The target is NAD(P)H-quinone oxidoreductase subunit I.

Target sequence: MPKVSFREDRCKGCGLCITVCPKKIINFVDKLNAKGYHSANVPVNKMEECVGCAACGRICPDCVITVEKE

Starting nanobody, numbered sequentially along the chain: QVQLQESGGGLVQPGGSLRLSCAASGYSSDRAFDLWVRQAPGEGREWVSGIFVSDGSTYYADSVKGRFTIARDNVKNTLYLLMDSLKSDDTAVYYCARLQYDYGLRGWDAYWGQGTQVTVSS

Predicted complex (target, then binder):
Amino acid sequence: MPKVSFREDRCKGCGLCITVCPKKIINFVDKLNAKGYHSANVPVNKMEECVGCAACGRICPDCVITVEKE
Amino acid sequence: QVQLQESGGGLVQPGGSLRLSCAASGYSSDRAFDLWVRQAPGEGREWVSGIFVSDGSTYYADSVKGRFTIARDNVKNTLYLLMDSLKSDDTAVYYCARLQYDYGLRGWDAYWGQGTQVTVSS
């Protein structure tokens, strides 16, 4: 199953990954990271919906997203 | 369903200023993030700025920080981008977007405008 991970401490909260996710599973995190941004992630209960397209990783200007095969 | 319409683009000299507007209609959520993205000819989309509707926190790309200001009029449900000290490399089509939380789906949806052209040229 595909897996997507976020280096949330490096995210600047631009929201681009959310705009491109075909499954709409990427959320803003309510808590601020150490840099003062609302980072993005995929909640644990939605990770199974990831199709592994990597569109989020390709668009991320801060290169904080990794998409892995099982 | 949210609909977004940009306006305010045009031709301006280097060092000039413009204000872009993005009028939103349809359902609004208090959990929303409005943003500006631009695309120059032959290039990918570049994130410019964003603002959370709930607390008004603003964020900027390094390339525009100090020159551009994002703002909202919550009564008019209108997003603005105030662009000062414009340079030729700011030439692009500027799009507004709204990310908003759908409580029924427990997730964020994205909506896009159609774009407005900004040209910075002497």
């Amino acid at each position: 199953m595909p897996k997507v991970s976020f280096r949330e401490d490096r995210c600047k909260g631009c929201g681009l990954c959310i705009t491109v996710c075909p499954k709409k599973i990427i959320n803003f995190v309510d808590k601020l990271n150490a840099k003062g941004y609302h980072s993005a992630n995929v909640p644990v209960n939605k990770m199974e919906e990831c199709v592994g397209c990597a569109a989020c990783g390709r668009i991320c200007p801060d290169c904080v997203i990794t998409v892995e095969k099982e | 369903q949210v609909q977004l319409q940009e306006s305010g683009g045009g031709l301006v000299q280097p060092g000039g200023s413009l204000r872009l507007s993005c009028a939103a209609s349809g359902y609004s959520s208090d959990r929303a993030f409005d943003l500006w993205v631009r695309q120059a000819p032959g290039e990918g989309r570049e994130w410019v700025s964003g603002i959370f509707v709930s607390d008004g926190s603003t964020y900027y790309a390094d390339s525009v920080k100090g020159r551009f200001t994002i703002a909202r009029d919550n009564v008019k449900n209108t997003l603005y981008l105030l662009m000062d000290s414009l340079k030729s490399d700011d030439t692009a089509v500027y799009y507004c977007a709204r990310l908003q939380y759908d409580y029924g789906l427990r997730g964020w949806d994205a909506y896009w405008g159609q774009g407005t052209q900004v040209t910075v040229s002497s």

All structures and binding effects described here are computed predictions, not measurements.

With Arg106→Leu, in CDR3, the binder is predicted to be on par with the parent sequence, meaning the best design so far. Both residues hydrogen-bond to the target's Lys46 through their own backbone, which probably explains why the side chain makes little difference. The parent sequence stays as it is.

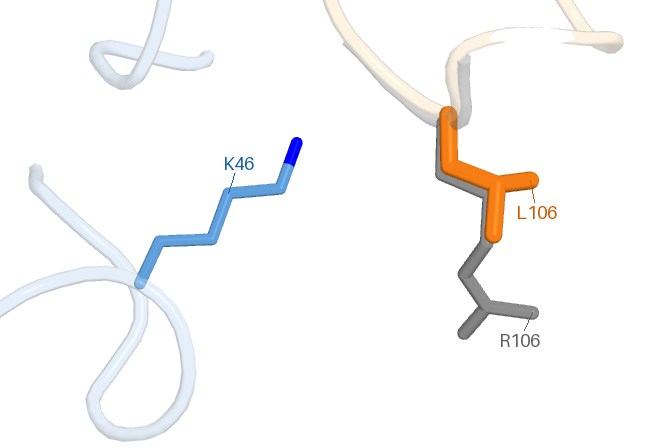
Arg106→Leu beside target Lys46, with the old side chain in gray, the new one in orange and the target in blue. Dashes in these pictures mark polar contacts in a single prediction; some don't hold up in repeat predictions, and the text doesn't count them.

Once Asp55→Ile/Leu99→Phe/Leu105→Phe is made, the binder is expected to grip far more loosely, and the mutant is dropped. Asp55 in CDR2 and Leu105 in CDR3 only graze the target, whereas Leu99 in CDR3 nestles against its Gly15, Ile18, Thr19 and Phe28. The mutant cannot be placed reliably. A rigid ring may be too bulky at position 99, though any of the three mutations could contribute.

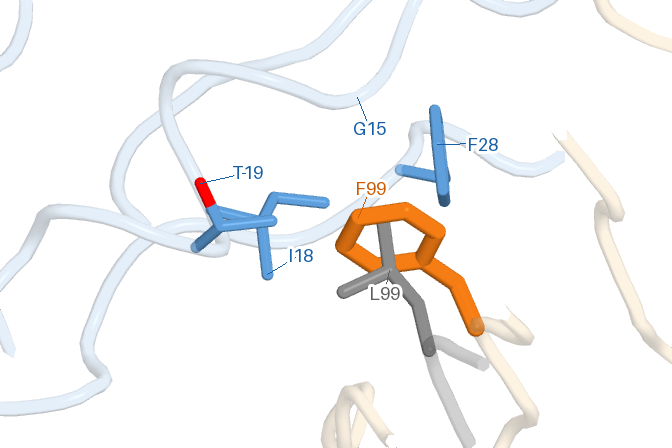
Leu99→Phe with target Gly15, Ile18, Thr19 and Phe28.

Given Phe33→Leu, in CDR1, we would expect diminished binding, so phenylalanine stays. Its ring lies against the target's Cys14 and Phe28. Leucine is also hydrophobic, but it is smaller and has no flat aromatic face, so it may cover this patch less well. Its actual contacts are uncertain, since no dependable binding geometry emerges.

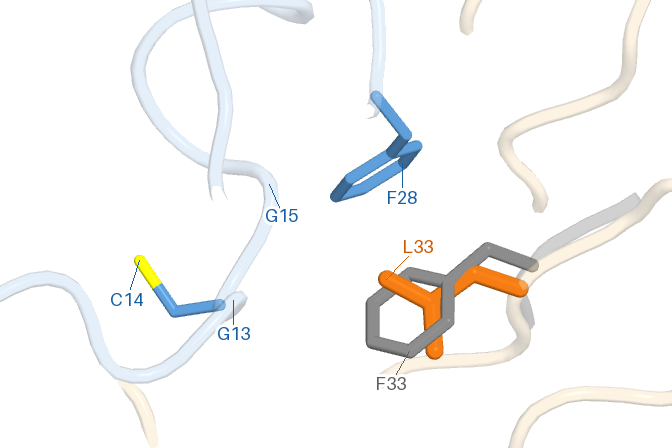
Phe33→Leu with target Gly13, Cys14, Gly15 and Phe28.

The CDR3 mutant Asp109→Gly looks like a step backward in the prediction and is set aside. Aspartate rests against the target's Lys24 and forms a salt bridge with it. The mutant's placement is uncertain, but glycine has no side chain to pair with lysine, and its flexibility may also loosen the loop.

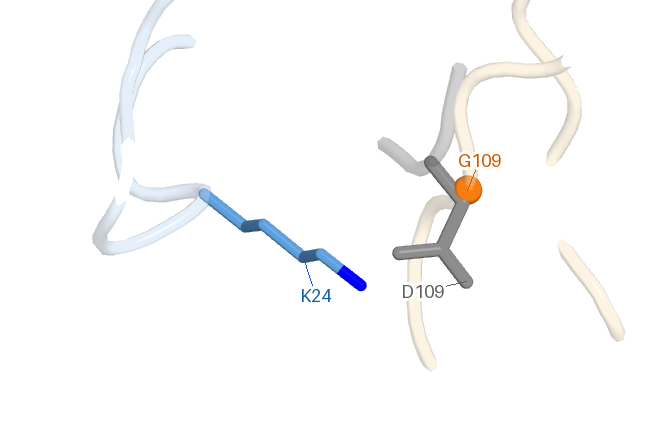
Asp109→Gly near target Lys24, with the mutant laid onto the parent's pose.

Tyr59→Gln/Leu99→Tyr/Gly107→Tyr is predicted to strongly disfavor complex formation and is not kept. In the parent, Tyr59 in CDR2 leans on target Tyr37, Leu99 covers the patch around target Ile18, and Gly107 in CDR3 skims target Asn27 and Lys46. No trustworthy complex emerges for the mutant. An aromatic ring at 99 again accompanies a large loss, although lost packing at 59 or crowding at 107 could matter as much.

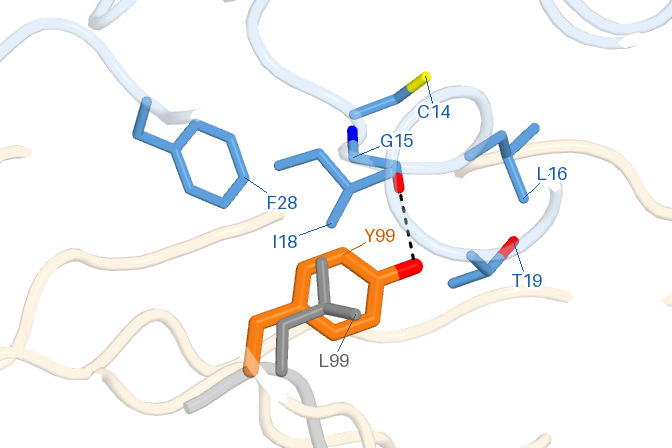
Leu99→Tyr with target Cys14, Gly15, Leu16, Ile18, Thr19 and Phe28.

For Ser57→Asn, in CDR2, the prediction is a tighter binder than the parent sequence. Serine makes no lasting contact, while the longer asparagine just reaches the target's Leu32. So light a touch does not really explain the gain. The mutant becomes the parent sequence.

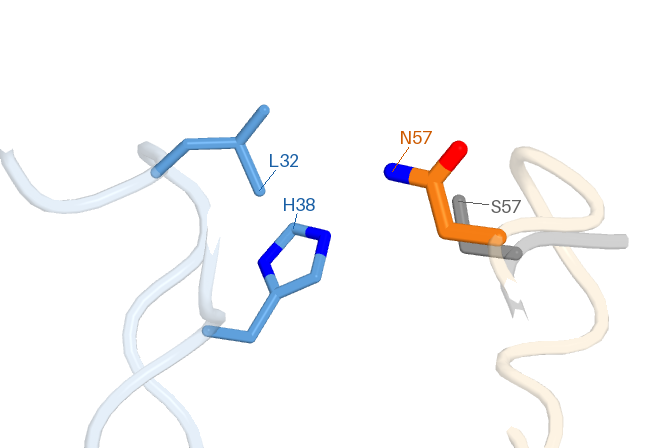
Ser57→Asn with target Leu32 and His38.

Once Ser28→Thr/Phe52→Trp/Leu105→Ile is introduced, the binder is expected to hold the target more tightly, and all three mutations carry forward. Binder position 28, in CDR1, has no steady contact before or after. In CDR2, Trp52 meets target Phe28 and His38 as phenylalanine does, but with a broader ring system. In CDR3, Leu105 only brushes target Lys24 and Lys46, whereas Ile105 settles against the former and hydrogen-bonds through its backbone to the latter.

Elsewhere, binder Asp55 loses a hydrogen bond to target His38, and binder Asp109 no longer packs against target Lys24. A better fit at 52 or 105 may outweigh these losses, but no single mutation can be credited.

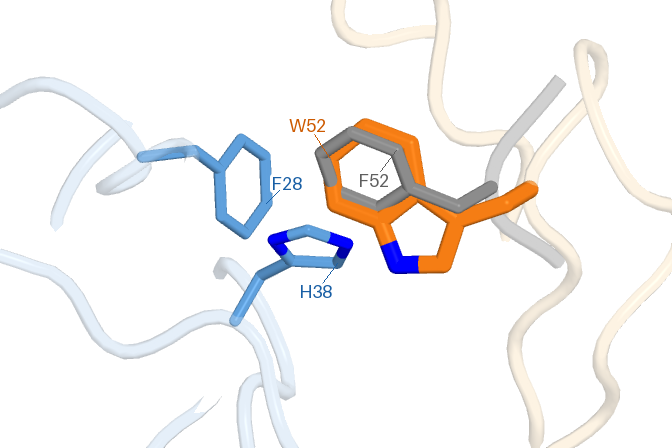
Phe52→Trp with target Phe28 and His38.

Given Tyr59→Ile, predicted binding improves, and this becomes the parent sequence. Isoleucine preserves the CDR2 contact with target Tyr37 and adds one with target Gly13. A compact, branched side chain may sit more snugly than a long ring against the backbone that a glycine leaves exposed.

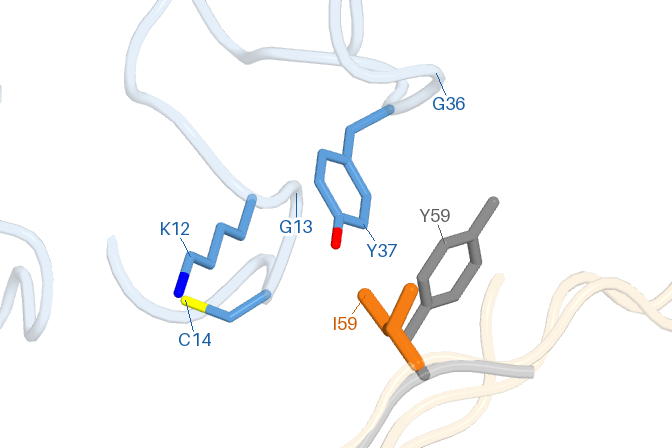
Tyr59→Ile with target Lys12, Gly13, Cys14, Gly36 and Tyr37.

The Phe33→Met/Ile59→Tyr/Gly107→Ser mutant looks, as modelled, like a long step backward and is discarded. Met33 keeps the contact with target Phe28 but loses Cys14, and Tyr59 gives up target Gly13. Ser107 touches the target only lightly, as glycine does. The binder's framework Trp47 also loses its hydrogen bond to the backbone of target Cys14. The reversal at 59 undoes a predicted gain, and together the mutations seem to weaken the hold on this target loop.

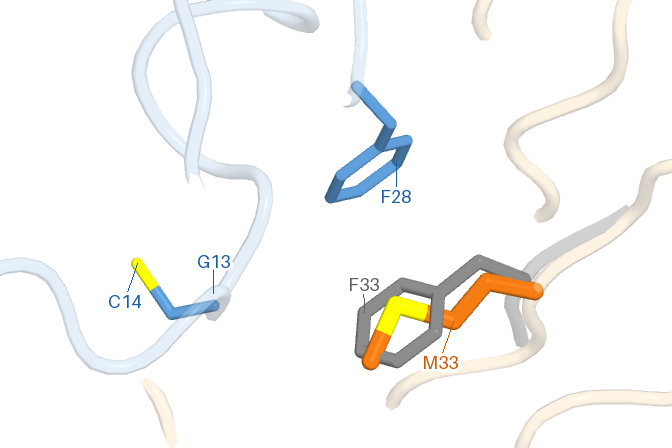
Phe33→Met with target Gly13, Cys14 and Phe28.

Gly107→Trp is computed to disfavor complex formation, so glycine remains. Where glycine hardly meets the target, tryptophan hydrogen-bonds to the backbone of its Lys24 and spreads over Lys24 through Asn27, Pro43 and Lys46. Binder Asp62 gains a salt bridge to target Lys12, and binder Trp108 a hydrogen bond to target Asn27, but binder Arg106 loses its backbone bond to target Lys46. More contact need not mean a better design: glycine may allow a CDR3 shape that larger residues strain.

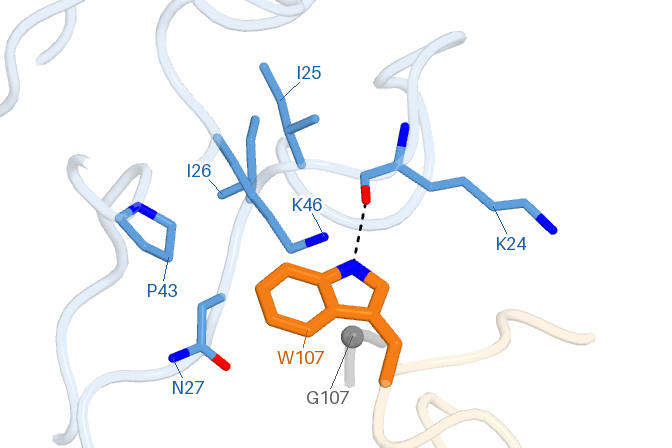
Gly107→Trp with target Lys24, Ile25, Ile26, Asn27, Pro43 and Lys46.

With Trp52→Asp, the binder is predicted to be far looser than the parent sequence, which is retained. The large CDR2 ring that covers target Phe28 and His38 gives way to a short, charged side chain, and the mutant has no reliable placement. Aspartate probably both sacrifices that packing and resists being buried away from water.

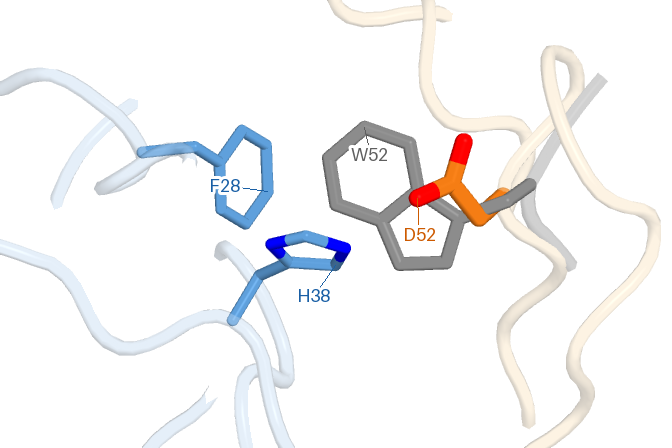
Trp52→Asp near target Phe28 and His38, with the mutant laid onto the parent's pose.

Once Arg31→Tyr is made in CDR1, the modelled grip is much weaker, so arginine stays. It forms a salt bridge with the target's Asp30, whereas tyrosine finds no consistent partner. This position appears to need positive charge and reach, a combination that a neutral ring cannot supply.

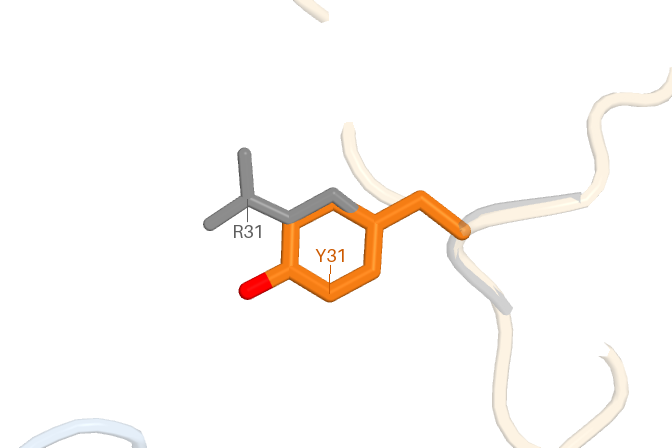
Arg31→Tyr with the parent binder laid onto the new pose and no target residue close enough to draw.

Given Ala110→Lys, in CDR3, expected binding is diminished, and the mutation is left behind. Alanine sits against target Thr19. Lysine keeps that contact and adds hydrogen bonds to the backbone of target Thr19 and Cys21, so the contacts do not account for the loss. Immobilizing a long side chain and stripping water from its charge may cost more than those bonds return.

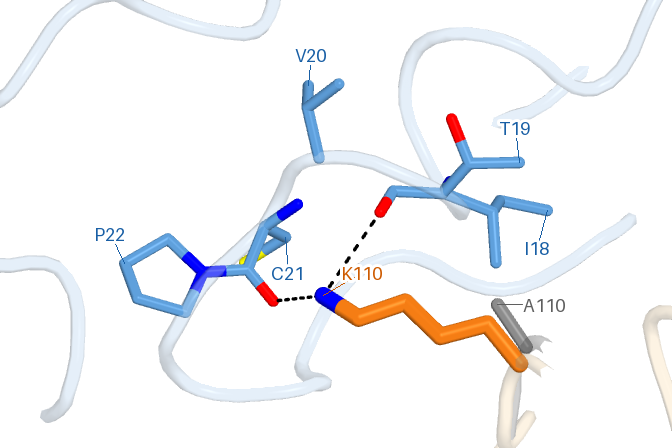
Ala110→Lys with target Ile18, Thr19, Val20, Cys21 and Pro22.

The Trp108→Gln mutant looks like a major setback in the prediction and is not adopted. This CDR3 tryptophan lies across the target's Asn27 and Phe28, and with glutamine the binding geometry is uncertain. Glutamine can donate a hydrogen bond, as tryptophan can, but lacks the broad nonpolar face that probably matters here.

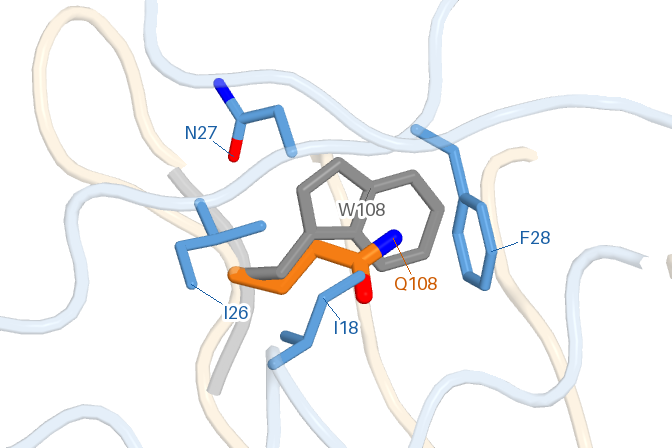
Trp108→Gln with target Ile18, Ile26, Asn27 and Phe28.

Phe33→Leu/Asn57→Thr/Arg106→Asp is predicted to work heavily against complex formation, leaving the parent sequence unchanged. Leu33 reaches target Phe28 but no longer Cys14, and Thr57 loses the faint touch that asparagine makes on target Gly36 in this parent. Asp106 retains the backbone bond to target Lys46.

Binder Asp62 gains a salt bridge with target Lys12, but the binder's Trp47 and Ile59 lose their hydrogen bond to target Cys14 and their packing on target Gly13, respectively. The same losses accompany the Met33 mutant, and Phe33→Leu alone is unfavorable in an earlier parent, so position 33 plausibly bears part of the blame.

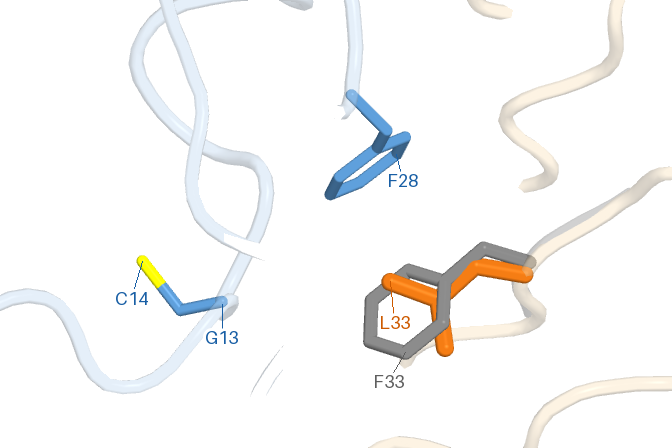
Phe33→Leu with target Gly13, Cys14 and Phe28.

For Trp108→Val, the prediction is a far looser binder, and tryptophan is kept. The mutant cannot be positioned with confidence, but valine is probably too short to span target Asn27 and Phe28. Taken with the glutamine result, this suggests that the site needs a large, flat side chain, and that hydrophobicity alone is not enough.

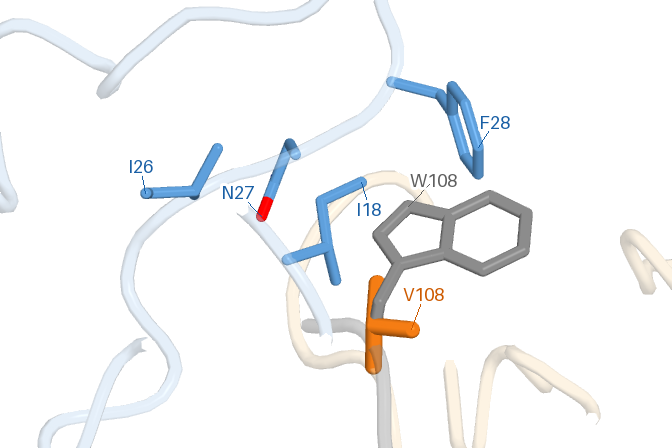
Trp108→Val near target Ile18, Ile26, Asn27 and Phe28, with the mutant laid onto the parent's pose.

The best design overall carries Ser28→Thr/Phe52→Trp/Ser57→Asn/Tyr59→Ile/Leu105→Ile. It is predicted to bind far better than the starting nanobody, and its interface is modelled with confidence.

Final sequence: QVQLQESGGGLVQPGGSLRLSCAASGYTSDRAFDLWVRQAPGEGREWVSGIWVSDGNTIYADSVKGRFTIARDNVKNTLYLLMDSLKSDDTAVYYCARLQYDYGIRGWDAYWGQGTQVTVSS

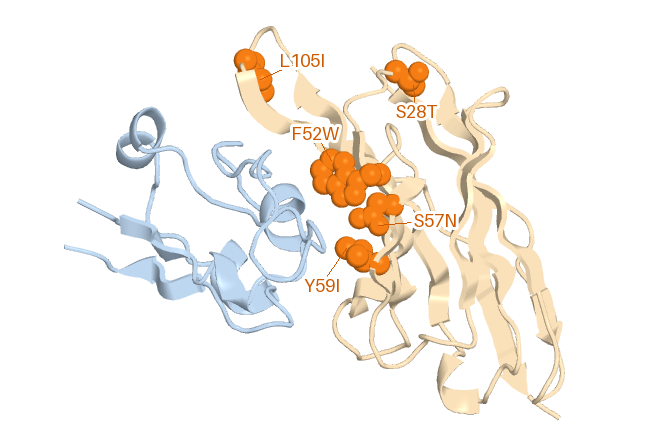
The final complex, with the target in pale blue, the binder in pale orange and side chains that differ from the start as orange spheres.

The predictions favor a binder that surrounds the target's Phe28 with well-fitted hydrophobic side chains: phenylalanine at 33, large aromatics at 52 and 108, and probably leucine at 99, which is varied only alongside other mutations. The target loop around Gly13 and Cys14 is best held by binder Phe33, framework Trp47 and a compact isoleucine at 59. Around this core, binder Arg31 and Asp109 supply the opposite charges to target Asp30 and Lys24, while a small Ala110 and framework Trp112 rest on target Thr19. Binder positions 105 and 106 engage target Lys46 through their backbones, and 106 tolerates leucine. Asparagine is favored at 57, for no clear structural reason.

The predictions argue against shrinking the aromatics at 33, 52 and 108, removing the charges at 31 and 109, or putting long or bulky side chains at 107 and 110, even when doing so adds contacts.